# Interface variants of an antibody Fv against a Methylobacterium DUF6894 domain-containing protein

Target, the DUF6894 domain-containing protein (possibly a single domain of it): MAKRFYFDLTDGHTTFLDTEGVLAADINEAVIEALEALREIRSGSELDDLEGSWKLVIRDEKGSARKTFSVW

Starting Fv: VH: QVQLVQSGAEVKKPGSSVKVSCKASGGSLDIYYIHWVRQAPGQGLEWIGRINFRSGKANYNQKFKGRATITADKSTSTAYMELSSLRSEDTAVYYCARRDLPINLRLAYWGQGTLVTVSS VL: QIQLTQSPSSLSASVGDRVTITCSASSSIRYMYWYQQKPGKAPKAWIYYTKRLFSGVPSRFSGSGSGTDYTLTISSLQPEDFATYYCQQSYGGLITFGGGTKVEIK

Folding the sequences together gives this model.
């Protein structure tokens, strides 16, 4: 059964919560989605203004942080 | 919940300029691009350009370079698109749009559209 | 600049039919996005990352493709699917739309 995962963006002080999320079979599929999304955004220069400490956090339906990636 | 509210319809003469506004509510624009897209009657969608609120940097469809100017006012959470030297073919509904999260490039939130009519 | 060619420009089909819309890119891209637009309304995000459905999109919709060739499929057309569908790419942060496919119900 697919589960919903949320991709939040944070620098440790400010957090932008993903309110829509994505359906994925498991955390491994959600990780693939996150890495591909970061690659797409990096190539499009959409996040080049988010220097330094920004992280992408995968949050599950229970609100638990499961994985964290540096945006750069 | 994010809402994009655009300024009202405009009737313009050829050769004049129009400036359309797009006010965001229900979220910060600091890390998002606002995109501008137009649609002439009976025609498809045409991307005009985008602006990053954080940097103030705008990028344009080459077709509109020299005529379109996209700006932002962080203090009012408002983006603007100005199109100069208007022609009848610039008659269109003008939309602003943004994505639903910082790293996802789908345009999930759209303004209601602003009809700009260019006629003599 | 990457150009997108959508085909067909319009189609007419019966409720229950399988409908396929194609979008071809002038050079290879990584992901295709799709929008649904009904008359008088702003476009709605429909499919992202080629095959993932936006929240609330019925499961009869699917997307596929890679490289230059992408499709949107409706497995069993419903009356509410009357709309125009647009493909979109955003490689390099610069957006291009396809010309649209108008789907009419017989």
């Amino acid at each position: 059964m697919a589960k919903r995962f949320y991709f939040d963006l944070t620098d440790g002080h400010t957090t932008f919560l993903d309110t829509e999320g994505v359906l994925a079979a498991d955390i491994n599929e959600a990780v693939i989605e996150a890495l591909e999304a970061l690659r797409e955004i990096r190539s499009g220069s959409e996040l080049d203004d988010l220097e330094g400490s920004w992280k992408l956090v995968i949050r599950d339906e229970k609100g638990s942080a499961r994985k964290t990636f540096s945006v750069w | 919940q994010v809402q994009l509210v655009q300024s009202g319809a405009e009737v313009k003469k050829p050769g004049s300029s129009v400036k359309v506004s797009c006010k965001a509510s229900g979220g910060s624009l600091d890390i998002y691009y606002i995109h501008w897209v137009r649609q002439a009657p009976g025609q498809g969608l045409e991307w005009i350009g985008r602006i990053n609120f954080r940097s103030g940097k705008a990028n344009y469809n080459q077709k509109f370079k020299g005529r379109a100017t996209i700006t932002a006012d962080k203090s009012t959470s408002t983006a603007y698109m100005e199109l100069s030297s208007l022609r009848s073919e610039d008659t269109a509904v003008y939309y602003c749009a943004r994505r639903d999260l910082p790293i996802n490039l789908r345009l999930a939130y759209w303004g209601q559209g602003t009809l700009v009519t260019v006629s003599s | 600049q990457i150009q997108l060619t959508q085909s067909p420009s319009s189609l007419s089909a019966s409720v229950g039919d399988r409908v396929t819309i194609t979008c071809s890119a002038s050079s290879s891209i990584r992901y295709m996005y799709w929008y649904q637009q009904k008359p008088g309304k702003a476009p709605k995000a429909w499919i992202y990352y080629t095959k993932r459905l936006f929240s609330g999109v019925p499961s009869r919709f699917s997307g596929s493709g890679s490289g230059t060739d992408y499709t949107l499929t409706i497995s069993s057309l419903q009356p509410e699917d009357f709309a125009t569908y647009y493909c979109q790419q955003s490689y390099g942060g610069l957006i291009t739309f396809g010309g649209g496919t108008k789907v009419e119900i017989k």

The site combines a nonpolar surface, including target F7, L9, F16 and I41, with an acidic helical stretch bearing E33, E36, E40 and E46. Target V22 and L23 lie on a nearby strand. In the starting design, the heavy chain covers the nonpolar surface and E46, while the light chain meets the strand and the helix from E33 to E40.

All structures and binding outcomes described here are computed predictions, and none has been measured. Residues are numbered sequentially along each chain, not by an antibody convention. Each step makes one mutation in the incumbent, the best design so far, and is compared with it.

## CDR-L2 and its light-chain neighbors

Step 1 makes light-chain R52->Q in CDR-L2, where the arginine lies against target E33 and forms a salt bridge with it. Computed binding goes up sharply, and this variant becomes the incumbent. The glutamine rests on target V22 and hydrogen-bonds to the backbone of L23. Elsewhere, heavy-chain P102 and R106 gain contacts with target F16 and E20, respectively, and light-chain R30 reaches target E40 as light-chain S90 loses its hydrogen bond there. A shorter, neutral amide probably suits the strand edge and may let the whole Fv settle differently.

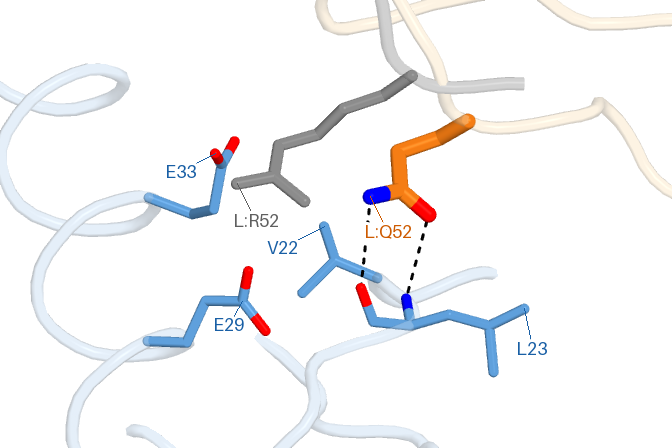
Light-chain R52->Q near target V22, L23, E29 and E33, with the old side chain in gray, the new one in orange and target residues in blue. Only one of the repeated predictions is pictured each time, with dashes for its possible hydrogen bonds; some don't hold up in repeat predictions, and the text doesn't count them.

Step 2 introduces light-chain S55->R in the same loop. The serine hydrogen-bonds to target E20 through both its backbone and its side chain. Predicted affinity is essentially unchanged, so the incumbent stays. Arginine keeps the backbone bond, lies along E20 and forms a salt bridge with it. The cost of desolvating and ordering a long charged side chain may cancel the value of that ion pair.

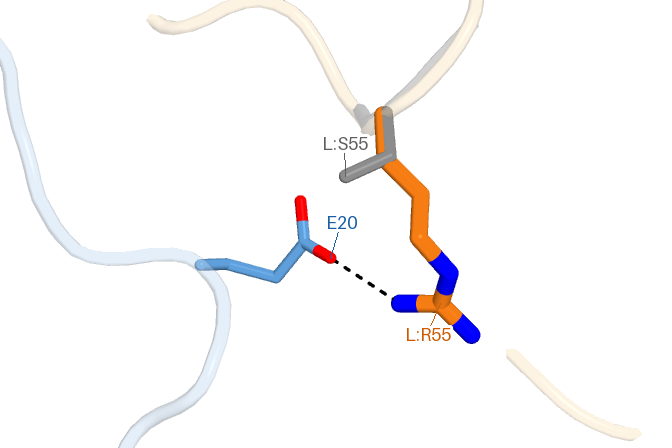
Light-chain S55->R beside target E20.

In step 3, light-chain Y31->R replaces a CDR-L1 tyrosine that hydrogen-bonds to the backbone and side chain of target E33 and covers E36, A37 and E40. Computed binding holds level, and the tyrosine is retained. Arginine forms salt bridges with E33 and E40 and still touches E36 and E40, while light-chain R30 loses its E40 contact. On this acidic helix, charge pairing appears to be an even trade for what the aromatic residue supplies.

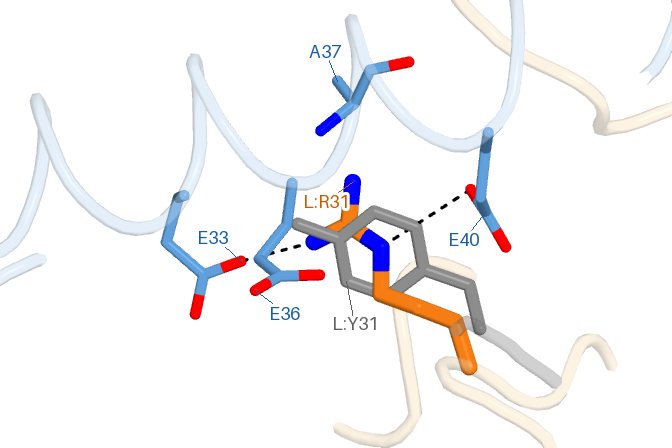
Light-chain Y31->R with target E33, E36, A37 and E40.

Step 4 tests light-chain Y48->K in the framework next to CDR-L2. The tyrosine leans on target E20 and hydrogen-bonds to the backbone of G21. The mutation is expected to reduce affinity greatly and is discarded. Lysine finds no lasting partner, and the contacts of heavy-chain R106 with target E20, light-chain R30 with E40 and light-chain Y49 with F7 disappear, although light-chain S90 regains its bond to E40. These scattered changes suggest that the ring helps set the position of the Fv.

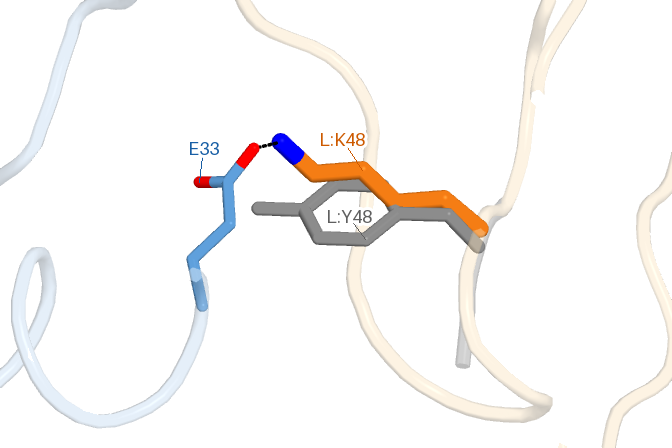
Light-chain Y48->K with target E33, the old binder superimposed on the new pose.

Step 5, light-chain S55->N, returns to the serine whose backbone and hydroxyl both engage target E20. There is no appreciable shift in computed binding, and serine remains. Asparagine preserves only the backbone hydrogen bond. Serine, arginine and asparagine all share that bond, so the side chain seems to matter little here.

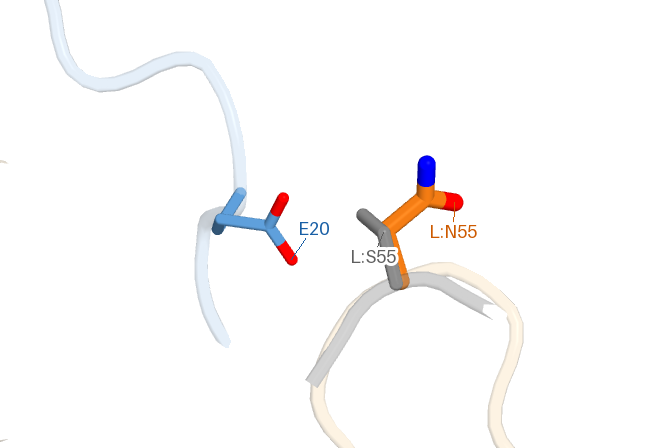
Light-chain S55->N beside target E20.

## Heavy-chain loops at the nonpolar surface

Step 6 makes heavy-chain I103->F in CDR-H3, where isoleucine sits among target L38, I41 and L56. Expected affinity stays about the same, and the mutation is not kept. Phenylalanine touches target F7, L9, I41 and L56. Heavy-chain Y33 gains a hydrogen bond to the target E46 backbone, but heavy-chain R99 loses its packing against E46 and light-chain Y49 loses F7. This hydrophobic patch apparently accepts either a branched or an aromatic side chain.

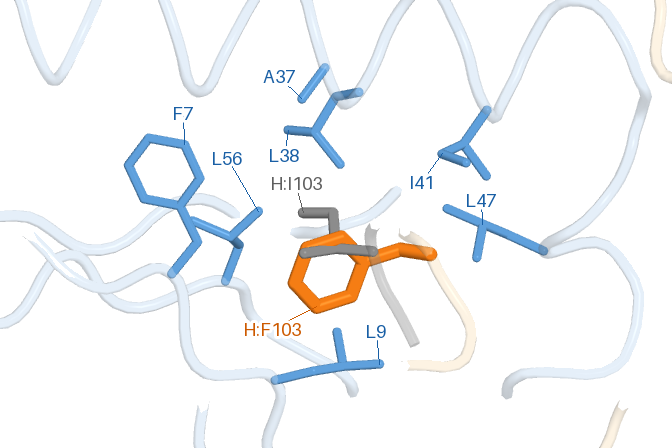
Heavy-chain I103->F among target F7, L9, A37, L38, I41, L47 and L56.

In step 7, heavy-chain S28->Y enlarges a CDR-H1 residue that only grazes target F16. Computed binding is much as before, leaving the incumbent in place. The tyrosine lies against target T14 and F16, while light-chain Y33 loses its packing against E40. The added contact may be too peripheral to count, or may be offset by that loss.

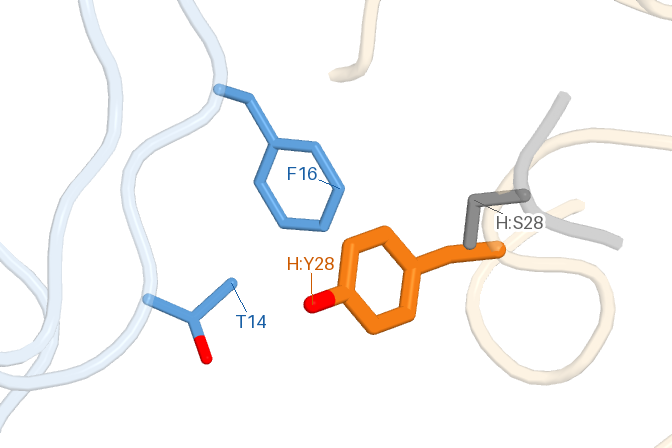
Heavy-chain S28->Y with target T14 and F16.

## Contacts around target V22, F16 and E40

Step 8 introduces light-chain Y49->I in CDR-L2, where the tyrosine spans target F7, V22 and A37. Computed binding goes down steeply, and the tyrosine stays. Isoleucine merely brushes V22 and E33. Heavy-chain P102 also loses target F16, and target E40 loses both its contact with light-chain R30 and its hydrogen bond with light-chain Y33. A short, branched side chain probably cannot bridge strand and helix as the ring does.

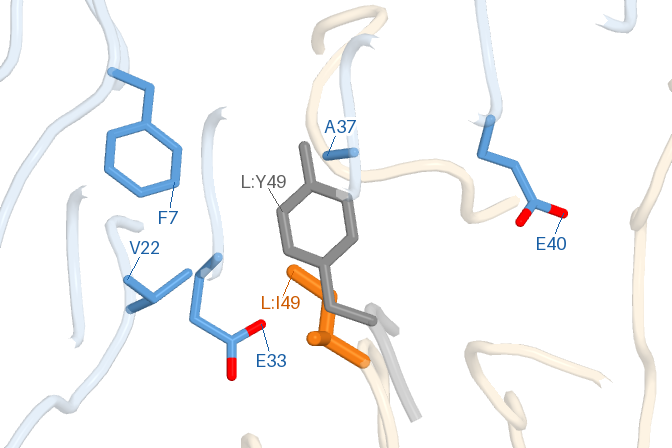
Light-chain Y49->I with target F7, V22, E33, A37 and E40.

Step 9 tests light-chain Q52->L, replacing the glutamine that touches target V22 and bonds to the L23 backbone. A large reduction in affinity is expected, so glutamine is kept. The modelled complex is too uncertain for new contacts to be assigned. Leucine is similar in size but cannot make a side-chain hydrogen bond, which may contribute to the loss.

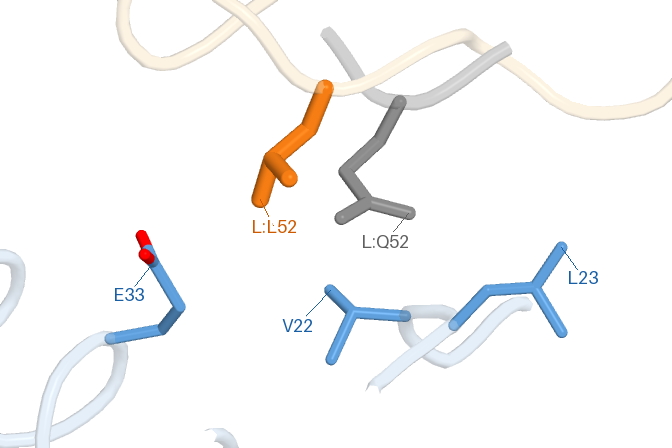
Light-chain Q52->L near target V22, L23 and E33.

Step 10 makes heavy-chain I31->T in CDR-H1, where isoleucine contacts target F16 and L50. The mutation is predicted to leave affinity about where it is and is not carried forward. Threonine has no persistent target contact, and heavy-chain R99 no longer presses against target E46. The isoleucine contacts therefore seem to contribute little.

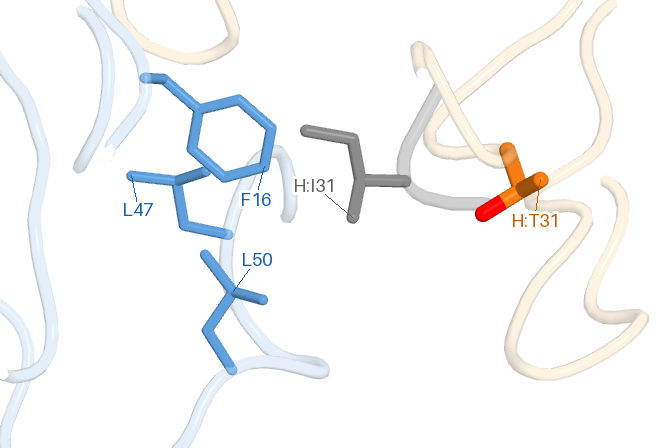
Heavy-chain I31->T near target F16, L47 and L50.

In step 11, light-chain Y49->K alters the tyrosine lying across target F7, V22 and A37. This is expected to reduce affinity severely, and the incumbent stands. No reliable binding arrangement emerges for the variant. A flexible, charged side chain is plausibly a poor match for these nonpolar residues, and the isoleucine result suggests that shape matters as well as hydrophobicity.

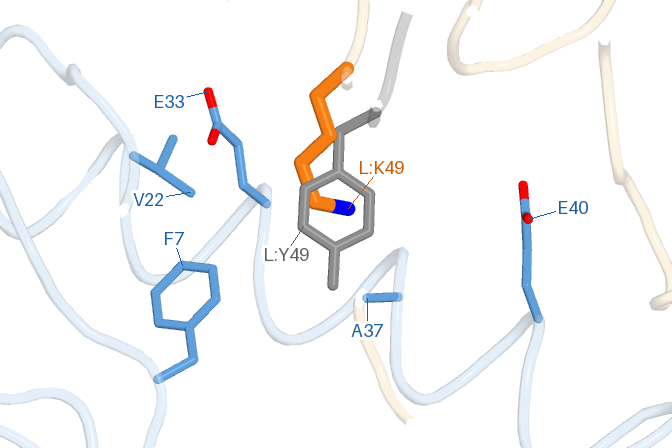
Light-chain Y49->K with target F7, V22, E33, A37 and E40.

Step 12, light-chain Y33->D, changes a CDR-L1 tyrosine that both abuts target E40 and hydrogen-bonds to it. Computed binding goes down, and the variant is set aside. Aspartate makes no stable contact with the target. Light-chain Y91 picks up a contact with E40 as light-chain Y31 loses one, and heavy-chain P102 loses target F16. Aspartate is probably too short to replace the tyrosine, and it brings negative charge toward an acidic helix.

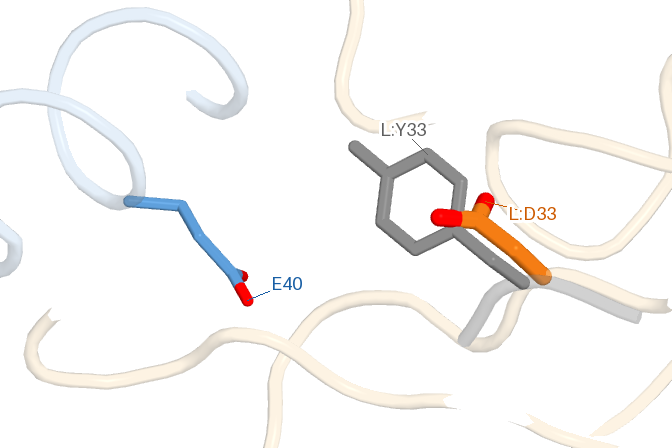
Light-chain Y33->D beside target E40.

Step 13 introduces light-chain Q52->E, exchanging the amide at target V22 and the L23 backbone for a carboxylate. Computed binding goes down markedly, so glutamine again remains. Glutamate keeps both interactions, adds packing against L23 and forms a salt bridge with target R4. Heavy-chain I103 gains target F7, and light-chain R30 loses E40. These contacts do not explain the drop. One possibility is the cost of burying a negative charge against a largely acidic target.

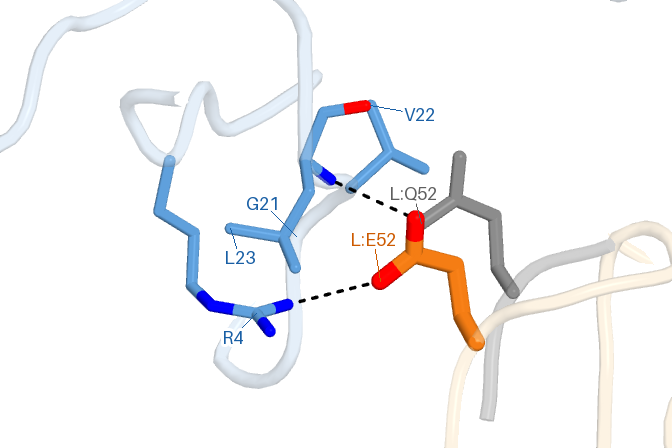
Light-chain Q52->E with target R4, G21, V22 and L23.

Step 14 tests heavy-chain I31->Y at the CDR-H1 isoleucine that touches target F16 and L50. The mutation is expected to enhance affinity and joins light-chain Q52 in the incumbent. Tyrosine keeps F16 and reaches target W54. Heavy-chain R106 gains a salt bridge with target D18 and light-chain Y48 a hydrogen bond to the E20 backbone, while heavy-chain R99 loses its packing against E46. Since isoleucine and threonine perform alike, the benefit probably comes from a larger ring meeting the target's aromatic side chains.

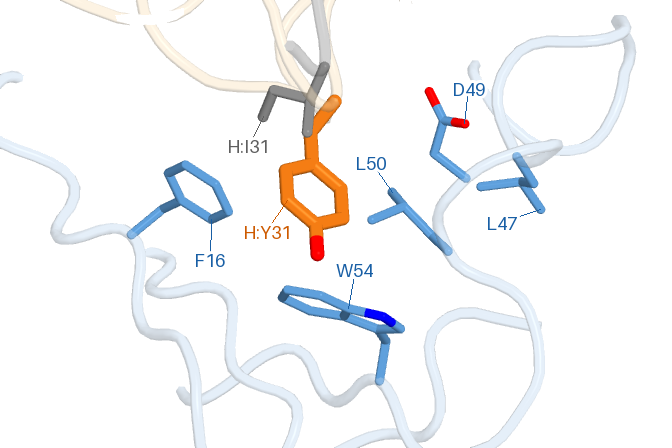
Heavy-chain I31->Y with target F16, L47, D49, L50 and W54.

## CDR-L1 and CDR-L3 along the acidic stretch

Step 15 makes light-chain R30->S in CDR-L1. The arginine forms a salt bridge with target E36 and lies against R39 and E40, close to the positive charge of R39. Computed binding scarcely moves, and arginine is retained. Serine hydrogen-bonds to E36 and R39 and touches E36 and E40, while the light-chain G92 backbone gains a bond to target S43. Relief of charge repulsion may balance the lost salt bridge.

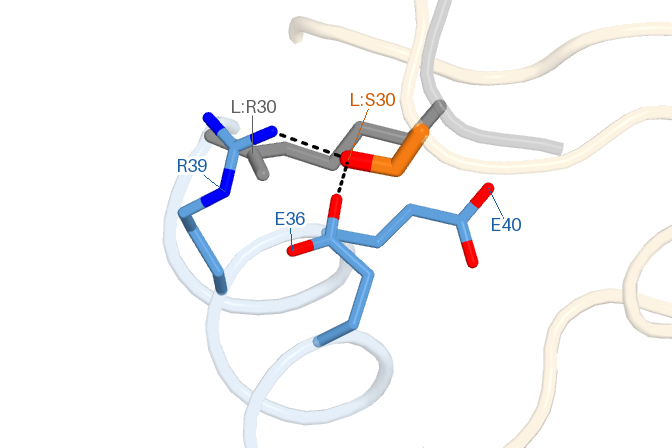
Light-chain R30->S with target E36, R39 and E40.

In step 16, light-chain I95->W replaces a CDR-L3 residue that has no consistent target contact. Computed binding goes up, making this variant the incumbent. Tryptophan hydrogen-bonds to target E46. In the heavy chain, R50 gains packing against that glutamate, K57 forms a salt bridge with target D48 and L101 reaches target L17. Heavy-chain I103 gives up target L56, and heavy-chain R106 gives up D18 and E20. The indole likely supplies the reach and hydrogen-bond donor that isoleucine lacks, though the wider rearrangement may also contribute.

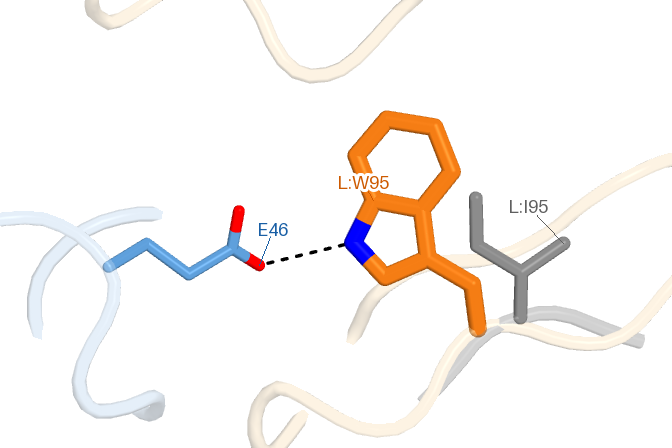
Light-chain I95->W beside target E46.

Step 17, light-chain R30->N, revisits the arginine that pairs with target E36 and lies against R39 and E40. Predicted affinity is about equal, and the incumbent is unchanged. Asparagine hydrogen-bonds to the backbone and side chain of E36 and touches E40. Heavy-chain Y33 gains target L47, and light-chain K51 forms a salt bridge with target E29. As with serine, neutral hydrogen bonds appear to be worth about as much as arginine's mixture of attraction and repulsion.

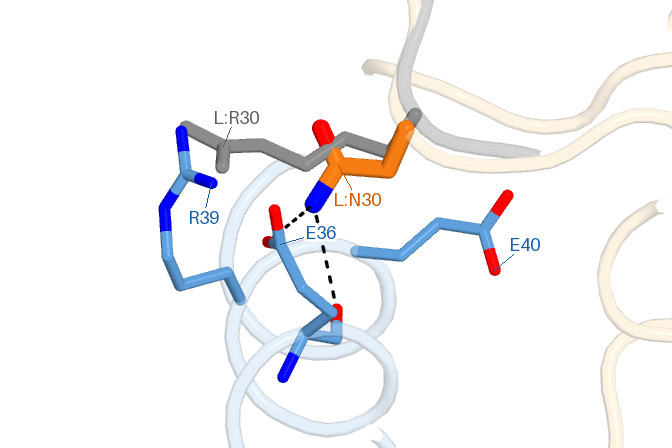
Light-chain R30->N with target E36, R39 and E40.

## The interface as a whole

The best design carries light-chain R52->Q, heavy-chain I31->Y and light-chain I95->W. Its interface is modelled with confidence, and the mutations together are expected to enhance affinity greatly over the starting Fv.

Final Fv: VH: QVQLVQSGAEVKKPGSSVKVSCKASGGSLDYYYIHWVRQAPGQGLEWIGRINFRSGKANYNQKFKGRATITADKSTSTAYMELSSLRSEDTAVYYCARRDLPINLRLAYWGQGTLVTVSS VL: QIQLTQSPSSLSASVGDRVTITCSASSSIRYMYWYQQKPGKAPKAWIYYTKQLFSGVPSRFSGSGSGTDYTLTISSLQPEDFATYYCQQSYGGLWTFGGGTKVEIK

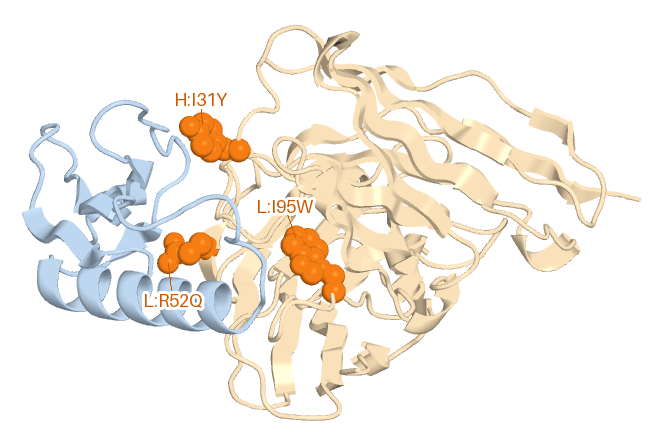
The whole final complex, with the target in pale blue, the binder in pale orange and side chains that differ from the start as orange spheres.

Along target E20 to L23, the predictions favor tyrosines at light-chain 48 and 49 and a neutral amide at light-chain 52. These are the most sensitive positions tested. At the acidic stretch, they favor aromatic hydrogen-bond donors, with light-chain Y33 facing target E40 and light-chain W95 facing E46. Heavy-chain R50 and R99 also form salt bridges with E46, although neither is varied here.

On the nonpolar surface, the predictions favor a large aromatic at heavy-chain 31, which meets target F16, L50 and W54 in the final model. Heavy-chain L101, P102, I103 and L105 supply further hydrophobic contact, and phenylalanine serves about as well at 103. Light-chain 30, 31 and 55 and heavy-chain 28 tolerate the substitutions tried without a computed gain.

The predictions disfavor lysine at light-chain 48, isoleucine or lysine at light-chain 49, aspartate at light-chain 33, and leucine or either charge at light-chain 52. Although the target is acidic, adding arginine salt bridges at light-chain 31 or 55 brings no predicted benefit. Computed binding responds best to uncharged side chains whose shape and hydrogen bonding fit the local surface.